The surface that this minibinder covered on its target, the UPF0122 protein lin1916 from Listeria innocua serovar 6a, was mostly helical, with exposed hydrophobic side chains bordered by acidic ones. All structures and outcomes here came from computer prediction, and none was measured in a laboratory.

Target sequence: MFEKTNRMNLLFDFYQELLTTKQKSYVSFYYLDDYSLGEIAEEFEVSRQAIYDNIKRTEESLEKYEEKLGMLRKYQQREKLFDQLEAQLTKKNFLDEQVKDTLEQLKNID

Starting binder, 93 residues: SAEKVFKFFIRQLKKFAKYAKKEMPDKFDKIEKLLKKMIKAAEKAIDNIDDLDLDKLLKNIDELGEIVESNKKMKIFVEDFRLMVKRAYRKAQ

Predicted structure:
């Protein structure tokens, strides 16, 4: 459904370099480009079942990477803390250009 | 590419709208107004990423999150969408 699709695209964004070229292609076509399994199967001249099996294994791998590495979870935590810090600094009138620049640099480390 | 990602966003917002109409019909008028604003913002980003007002889009997303707070599936969608929008925008900078 739409919530799983969003999650898979987020995990793909963080972990795609750990995937094979084939895994990247299938997941990208399926989750980002919204291709059907049949359309992907036709494009790569393999069975629908082979595409489905590869995507399911890739989903499992992406979830396993997140279980071990937590890059998405940590990103969520950092974004919440950045929002909180900016609000606190704004309320106290401490959000000048130098502080803003430092915060932007922190947000862009990843 | 940013264009491809924002096109994906519009498709997801349309699917979310269908689900919201079914699951929260009493709040759908308010939800639909926000989704139309978010789709319009995504369309601007597709044409030119510099035309996207990220702060306003994030405010609309946060308002949607408050409205759908009681529905876990919808709340997760809104939270993930917020992250996806921020990340896509920053990568395009």
């Amino acid at each position: 459904m739409f919530e799983k699709t969003n999650r898979m695209n987020l995990l793909f964004d963080f972990y795609q370099e750990l995937l094979t070229t084939k895994q990247k292609s299938y997941v990208s076509f399926y989750y980002l480009d919204d291709y059907s399994l049949g359309e992907i199967a036709e494009e790569f001249e393999v069975s629908r079942q082979a595409i489905y099996d590869n995507i399911k294994r890739t989903e499992e791998s992406l979830e396993k990477y997140e279980e071990k590495l937590g890059m998405l979870r940590k990103y969520q935590q950092r974004e919440k803390l950045f929002d909180q810090l900016e609000a606190q600094l704004t309320k106290k009138n401490f959000l000048d250009e130098q502080v803003k620049d430092t915060l932007e640099q922190l947000k862009n480390i990843d | 590419s940013a264009e491809k990602v924002f096109k994906f966003f519009i498709r997801q917002l349309k699917k979310f709208a269908k689900y919201a109409k079914k699951e929260m019909p009493d709040k759908f008028d308010k939800i639909e107004k926000l989704l139309k604003k978010m789709i319009k913002a995504a369309e601007k980003a597709i044409d030119n990423i510099d035309d996207l007002d990220l702060d306003k889009l994030l405010k609309n997303i946060d308002e949607l999150g408050e409205i759908v707070e009681s529905n876990k599936k919808m709340k997760i969608f809104v939270e993930d969408f917020r992250l996806m929008v921020k990340r896509a925008y920053r990568k395009a900078q």

Binder helix 1 lay against target Phe2 and Thr5 and reached Leu32, Asp33 and Asp34. Binder helix 4 ran along target Asn6, Leu10 and Asp13 and also met Tyr75 and Glu79. Each variant was made from the incumbent, the best design up to that point, and compared with it.

## Variant 1: F77N

F77N probably ranked worse, and the starting design was retained. In binder helix 4, Phe77 had rested against target Phe2 and Asn6. Asparagine still touched Phe2 and formed a hydrogen bond to Asn6, but that bond may not have made up for the loss of a broad aromatic surface.

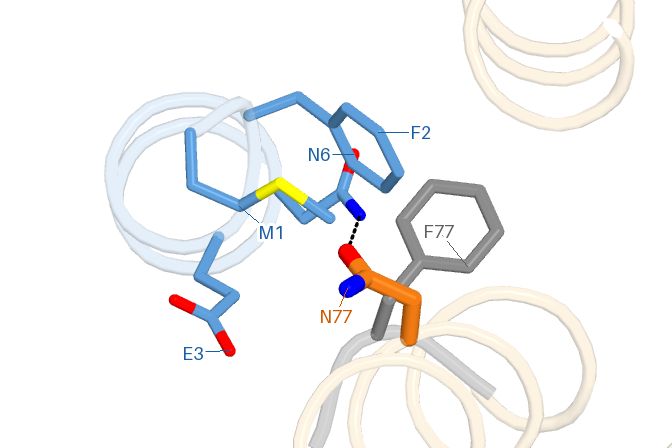
F77N is shown with the old side chain in gray, the new one in orange, and target Met1, Phe2, Glu3 and Asn6 in blue. Throughout, dashed lines are the polar contacts of just the one model drawn; the discussion ignores those that don't recur across predictions.

## Variant 2: R87F

R87F produced a large predicted loss and was dropped. Binder Arg87 had lain against target Asp13 and Phe14, forming a salt bridge with the aspartate. Phenylalanine cannot pair with a carboxylate, a plausible cause of the loss, although the variant could not be placed reliably enough to read its contacts.

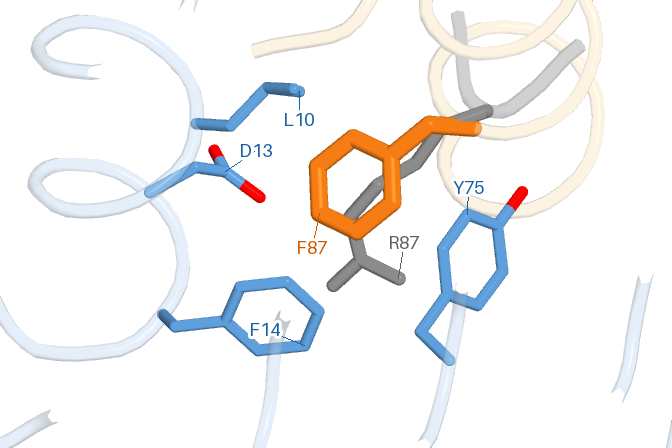
R87F is shown with target Leu10, Asp13, Phe14 and Tyr75.

## Variant 3: K4V and Q12R

Together, K4V and Q12R left the ranking about the same, so neither was kept. Valine gave up the contacts of binder Lys4 with target Leu32 and Asp33, including a salt bridge to the latter. Binder Arg12 reproduced the glutamine's contacts with target Thr5, Asn6 and the Phe2 backbone. The substitutions could each have been neutral, or their effects could have cancelled.

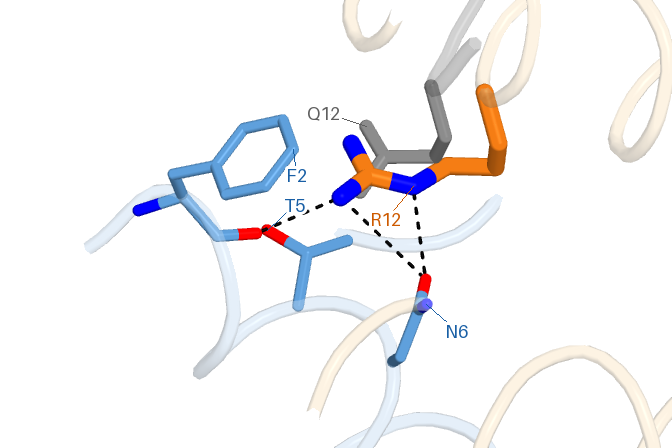
Q12R appears beside target Phe2, Thr5 and Asn6.

## Variant 4: M84L and A92L

The pair M84L and A92L was predicted to boost binding, and this variant became the incumbent. Binder Met84 had touched target Asn6 and Leu10; leucine kept both and also reached Asn9. Binder position 92 made no lasting target contact before or after. A closer fit of the branched side chain at 84 was a reasonable explanation, but neither substitution was tested alone.

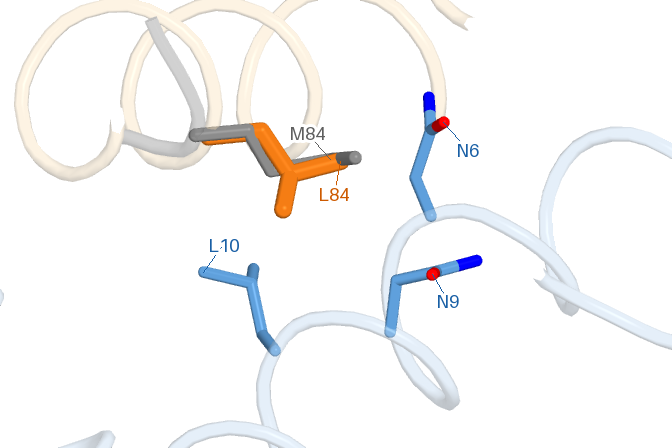
M84L is drawn with target Asn6, Asn9 and Leu10.

## Variant 5: R11V

R11V was predicted to be tolerated, with no real change in rank, and the incumbent stayed. The hydrogen bond from binder Arg11 to the backbone of target Leu32 gave way to valine resting against Asp34. Elsewhere, binder Arg90 gained a hydrogen bond to target Tyr75. The Arg11 bond thus seemed replaceable in this setting.

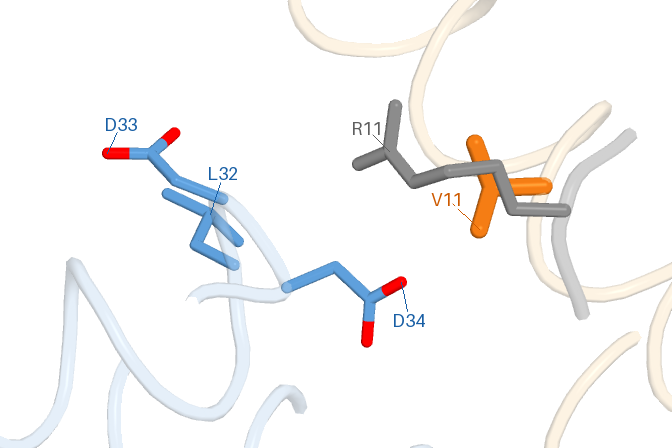
R11V is shown near target Leu32, Asp33 and Asp34.

## Variant 6: M38L and D80Y

With M38L and D80Y, the modelled interaction was essentially unchanged, and the pair was set aside. Position 38, in binder helix 2, did not engage the target with either side chain. Binder Tyr80 kept the aspartate's contacts with target Asn6 and Leu10 and added packing and a hydrogen bond with Arg7. These extra contacts did not translate into a better rank.

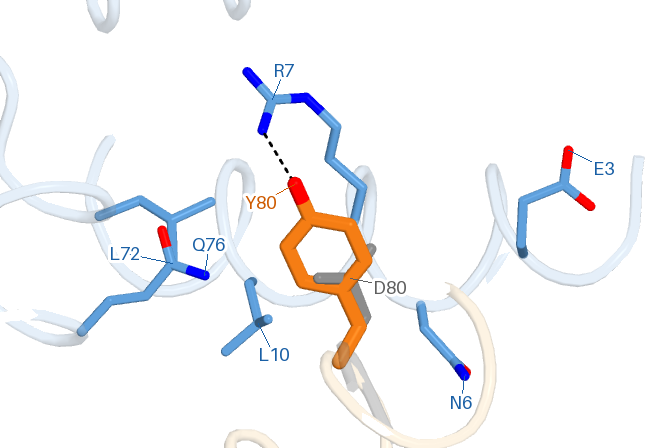
D80Y is shown among target residues including Asn6, Arg7 and Leu10.

## Variant 7: Q12R and D80Y

Combining Q12R with D80Y gave a slight predicted gain, and both were carried forward. Binder Tyr80 again reached target Arg7, while binder Arg12 kept the contacts with target Thr5 and Asn6 and added a hydrogen bond to the Phe2 backbone. The longer reach of either side chain may have helped. Each had appeared earlier in a neutral pair, so the credit could not be divided.

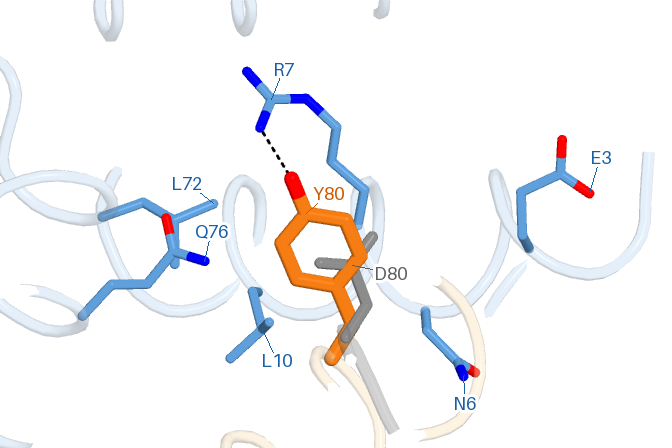
D80Y appears with target Glu3, Asn6, Arg7, Leu10, Leu72 and Gln76.

## Variant 8: R11K and K73E

The variant carrying R11K and K73E ranked slightly worse and was not kept. Binder Arg11 had bonded to the backbone of target Leu32 and paired with Asp34, whereas lysine only grazed Asp33 and Asp34. Binder Glu73 touched target Met1 but put a negative charge near Glu3, where the lysine had rested. Either the lost bonds or charge repulsion could have accounted for the small decline.

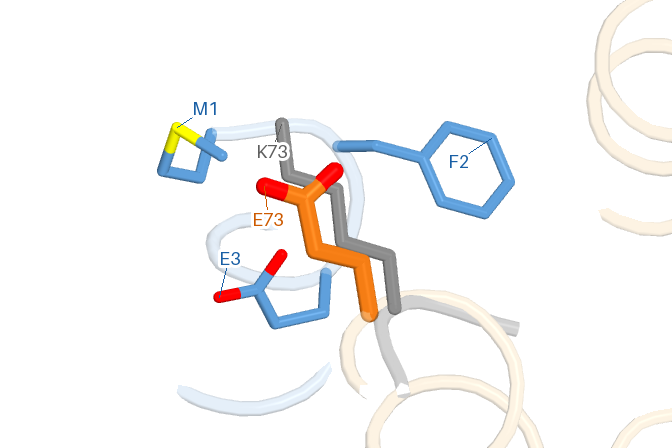
K73E is drawn beside target Met1, Phe2 and Glu3.

## Variant 9: L57F

L57F was predicted to be advantageous and joined the incumbent. Position 57 lay in binder helix 3, where neither residue made sustained contact with the target. Elsewhere, the backbone of binder Leu83 gained a hydrogen bond to target Tyr75, and binder Phe77 lost touch with target Glu3. The larger ring may have adjusted packing within the binder, but the contacts did not directly explain the gain.

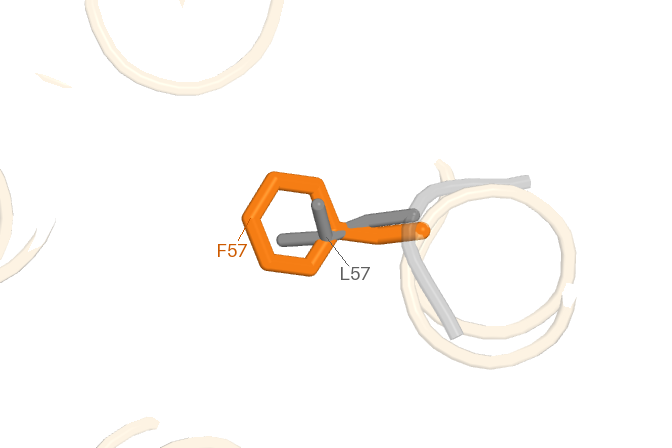
L57F is shown with no target residue near enough to be drawn.

## Variant 10: L84F

The modelled interaction got stronger with L84F, which was kept. In the incumbent, binder Leu84 had touched target Asn6 and Leu10; phenylalanine lay against Asn9 and Leu10. Binder Arg12 also changed partners, trading its bond to the target Phe2 backbone for hydrogen bonds to Asn9 and the Tyr31 backbone and a salt bridge with Asp34, which binder Lys15 released. The ring may therefore have helped both through its own packing and by reorganizing nearby polar contacts.

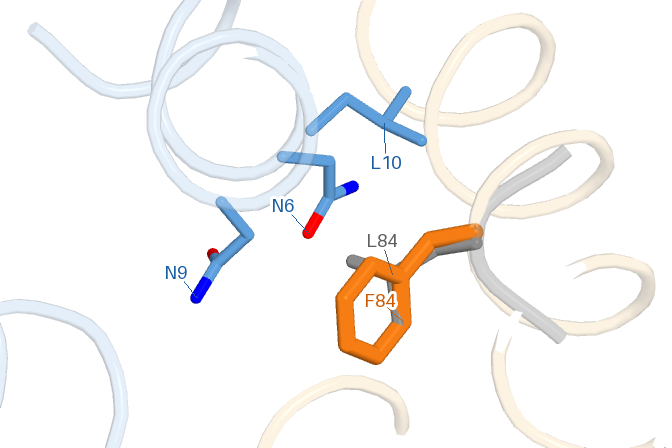
L84F is shown with target Asn6, Asn9 and Leu10.

## Variant 11: K91Y

K91Y was predicted to diminish binding sharply and was rejected. Binder Lys91, near the end of helix 4, had formed a salt bridge with target Asp13, while tyrosine found no stable partner. As with R87F, an aromatic ring had replaced a positive charge beside Asp13, suggesting that this part of the target favored basic side chains.

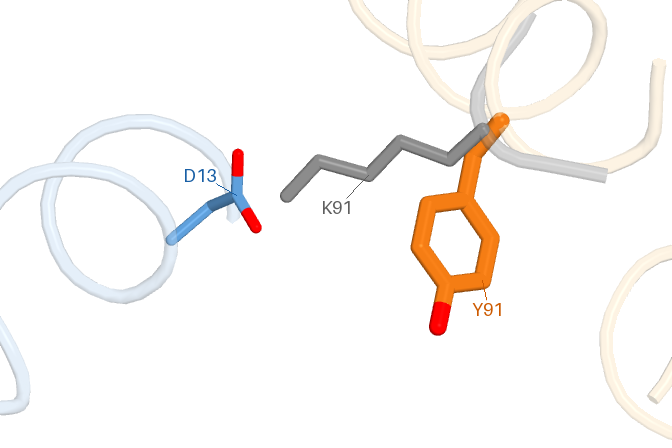
K91Y appears with target Asp13.

## Variant 12: R11Y and L83Q

R11Y with L83Q ranked far worse, leaving the incumbent in place. Binder Arg11 had engaged target Leu32 and Asp34, and binder Leu83 had nestled against target Leu10, Tyr75 and Gln76. The new complex was too uncertain for its contacts to be read. Since valine had been tolerated at 11, suspicion fell on a polar glutamine in a largely hydrophobic spot, although the bulky tyrosine could not be cleared.

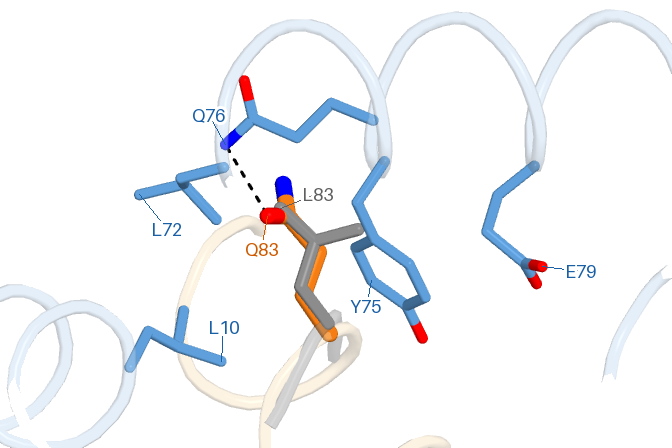
L83Q is drawn with target Leu10, Leu72, Tyr75, Gln76 and Glu79.

## Variant 13: F8S and R12W

F8S and R12W together were predicted to be severely damaging and were discarded. Binder Phe8 had leaned on target Asn9 and Leu32, contacts that the small serine lost. Binder Trp12 touched target Phe2 and kept a hydrogen bond to Asn6, but lacked the arginine's links to Asn9, Tyr31 and Asp34. Helix 1 thus gave up both packing and polar bonds, and either loss might have dominated.

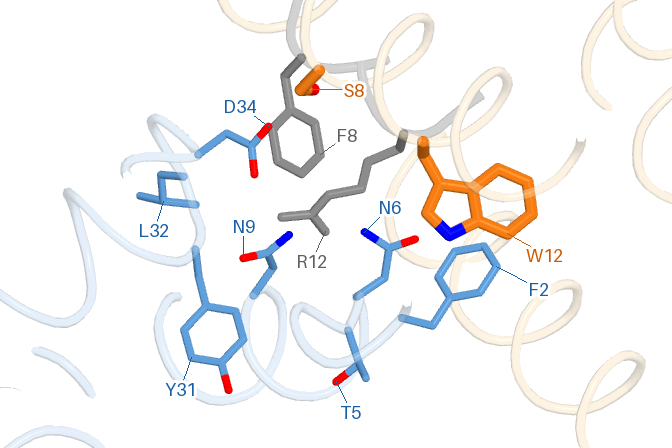
R12W and F8S are shown with target residues including Phe2, Asn6, Asn9, Leu32 and Asp34.

## Variant 14: I49D and K73E

I49D plus K73E brought a large predicted loss, and the incumbent stood. Binder Glu73 hydrogen-bonded to the backbone of target Met1 and Phe2 but again sat near the like charge of Glu3. Position 49, in a binder loop, held no target contact in either form. The earlier pair containing K73E had cost little, so the aspartate may have disturbed the binder's own packing, though the incumbent had also changed since then.

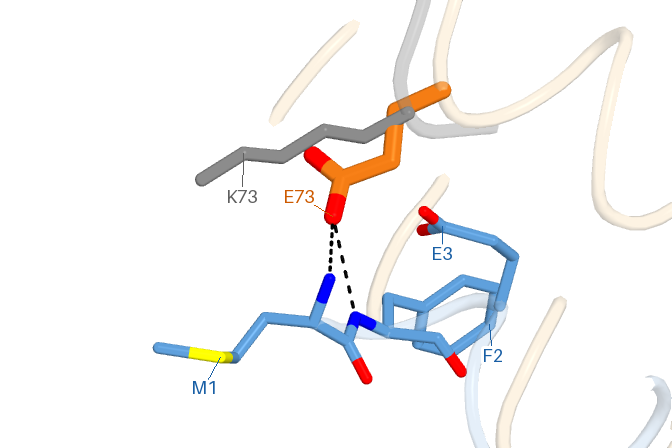
K73E appears next to target Met1, Phe2 and Glu3.

## Variant 15: R12Q

The reversion R12Q made the modelled interaction weaker, so arginine stayed. Binder Arg12 had linked target Asn6 and Asn9 with Tyr31 and Asp34, whereas glutamine only brushed Phe2, Thr5 and Asn6. This single substitution isolated position 12 and suggested that arginine's length and charge mattered once that network was available, even though Q12R had accompanied little or no gain earlier.

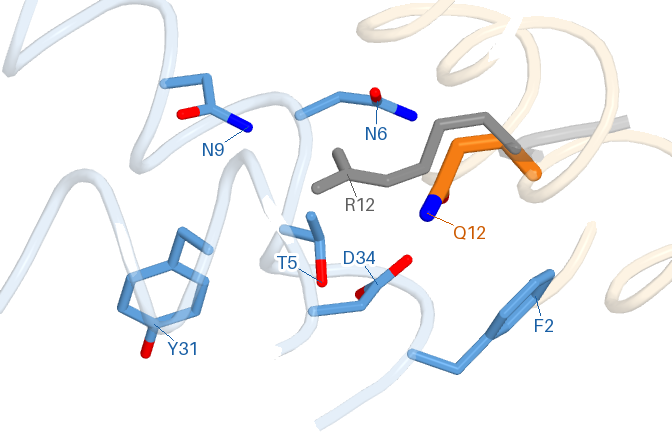
R12Q is shown with target Phe2, Thr5, Asn6, Asn9, Tyr31 and Asp34.

## Variant 16: K4V

On its own, K4V ranked far worse and was not adopted. Binder Lys4 had made only glancing contact with target Asp33, and valine made none that lasted. Farther along helix 1, binder Phe8 lost target Asn9, and binder Arg12 lost its hydrogen bonds to target Asn6 and Asn9. The local contact hardly explained so large an effect. Lysine may have supported an arrangement of helix 1 that was absent in variant 3, where K4V had been tolerated alongside Q12R.

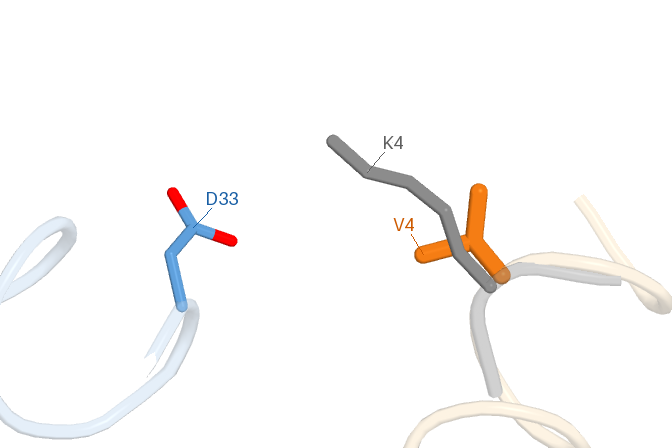
K4V is drawn with target Asp33.

## The final design and what the target favored

The best design was variant 10, which ranked far better than the start and had a confidently predicted interface. Relative to the starting binder, it carried Q12R, L57F, D80Y, M84F and A92L.

Final sequence: SAEKVFKFFIRRLKKFAKYAKKEMPDKFDKIEKLLKKMIKAAEKAIDNIDDLDLDKFLKNIDELGEIVESNKKMKIFVEYFRLFVKRAYRKLQ

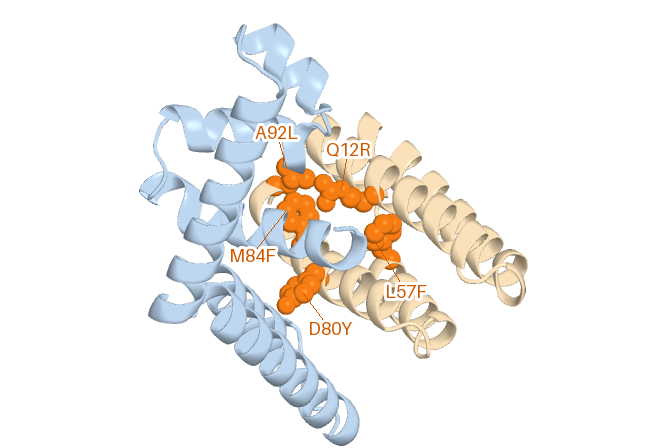
The final complex is shown with the target in pale blue, the binder in pale orange, and side chains that differ from the start as orange spheres.

On binder helix 4, the predictions favored large hydrophobic or aromatic side chains along the target's first helix: Phe84 against Asn9 and Leu10, probably Phe77 against Phe2 and Asn6, and, on evidence from paired substitutions only, Leu83 and Tyr80 around Leu10. They also favored positive charges at binder positions 87 and 91, facing target Asp13.

On binder helix 1, they favored Arg12 reaching target Asn6, Asn9, Tyr31 and Asp34, together with Lys4 and possibly an aromatic ring at 8, while position 11 was more permissive. Away from the interface, phenylalanine was preferred to leucine at binder position 57.

The clearest changes to avoid, by these predictions, were aromatic replacements for the partners of target Asp13 and removal of binder Arg12 or Lys4 from the final interface. Less certainly, the predictions also disfavored an acidic side chain beside target Glu3 and polar replacements for the hydrophobic residues at binder positions 8, 49, 77 and 83.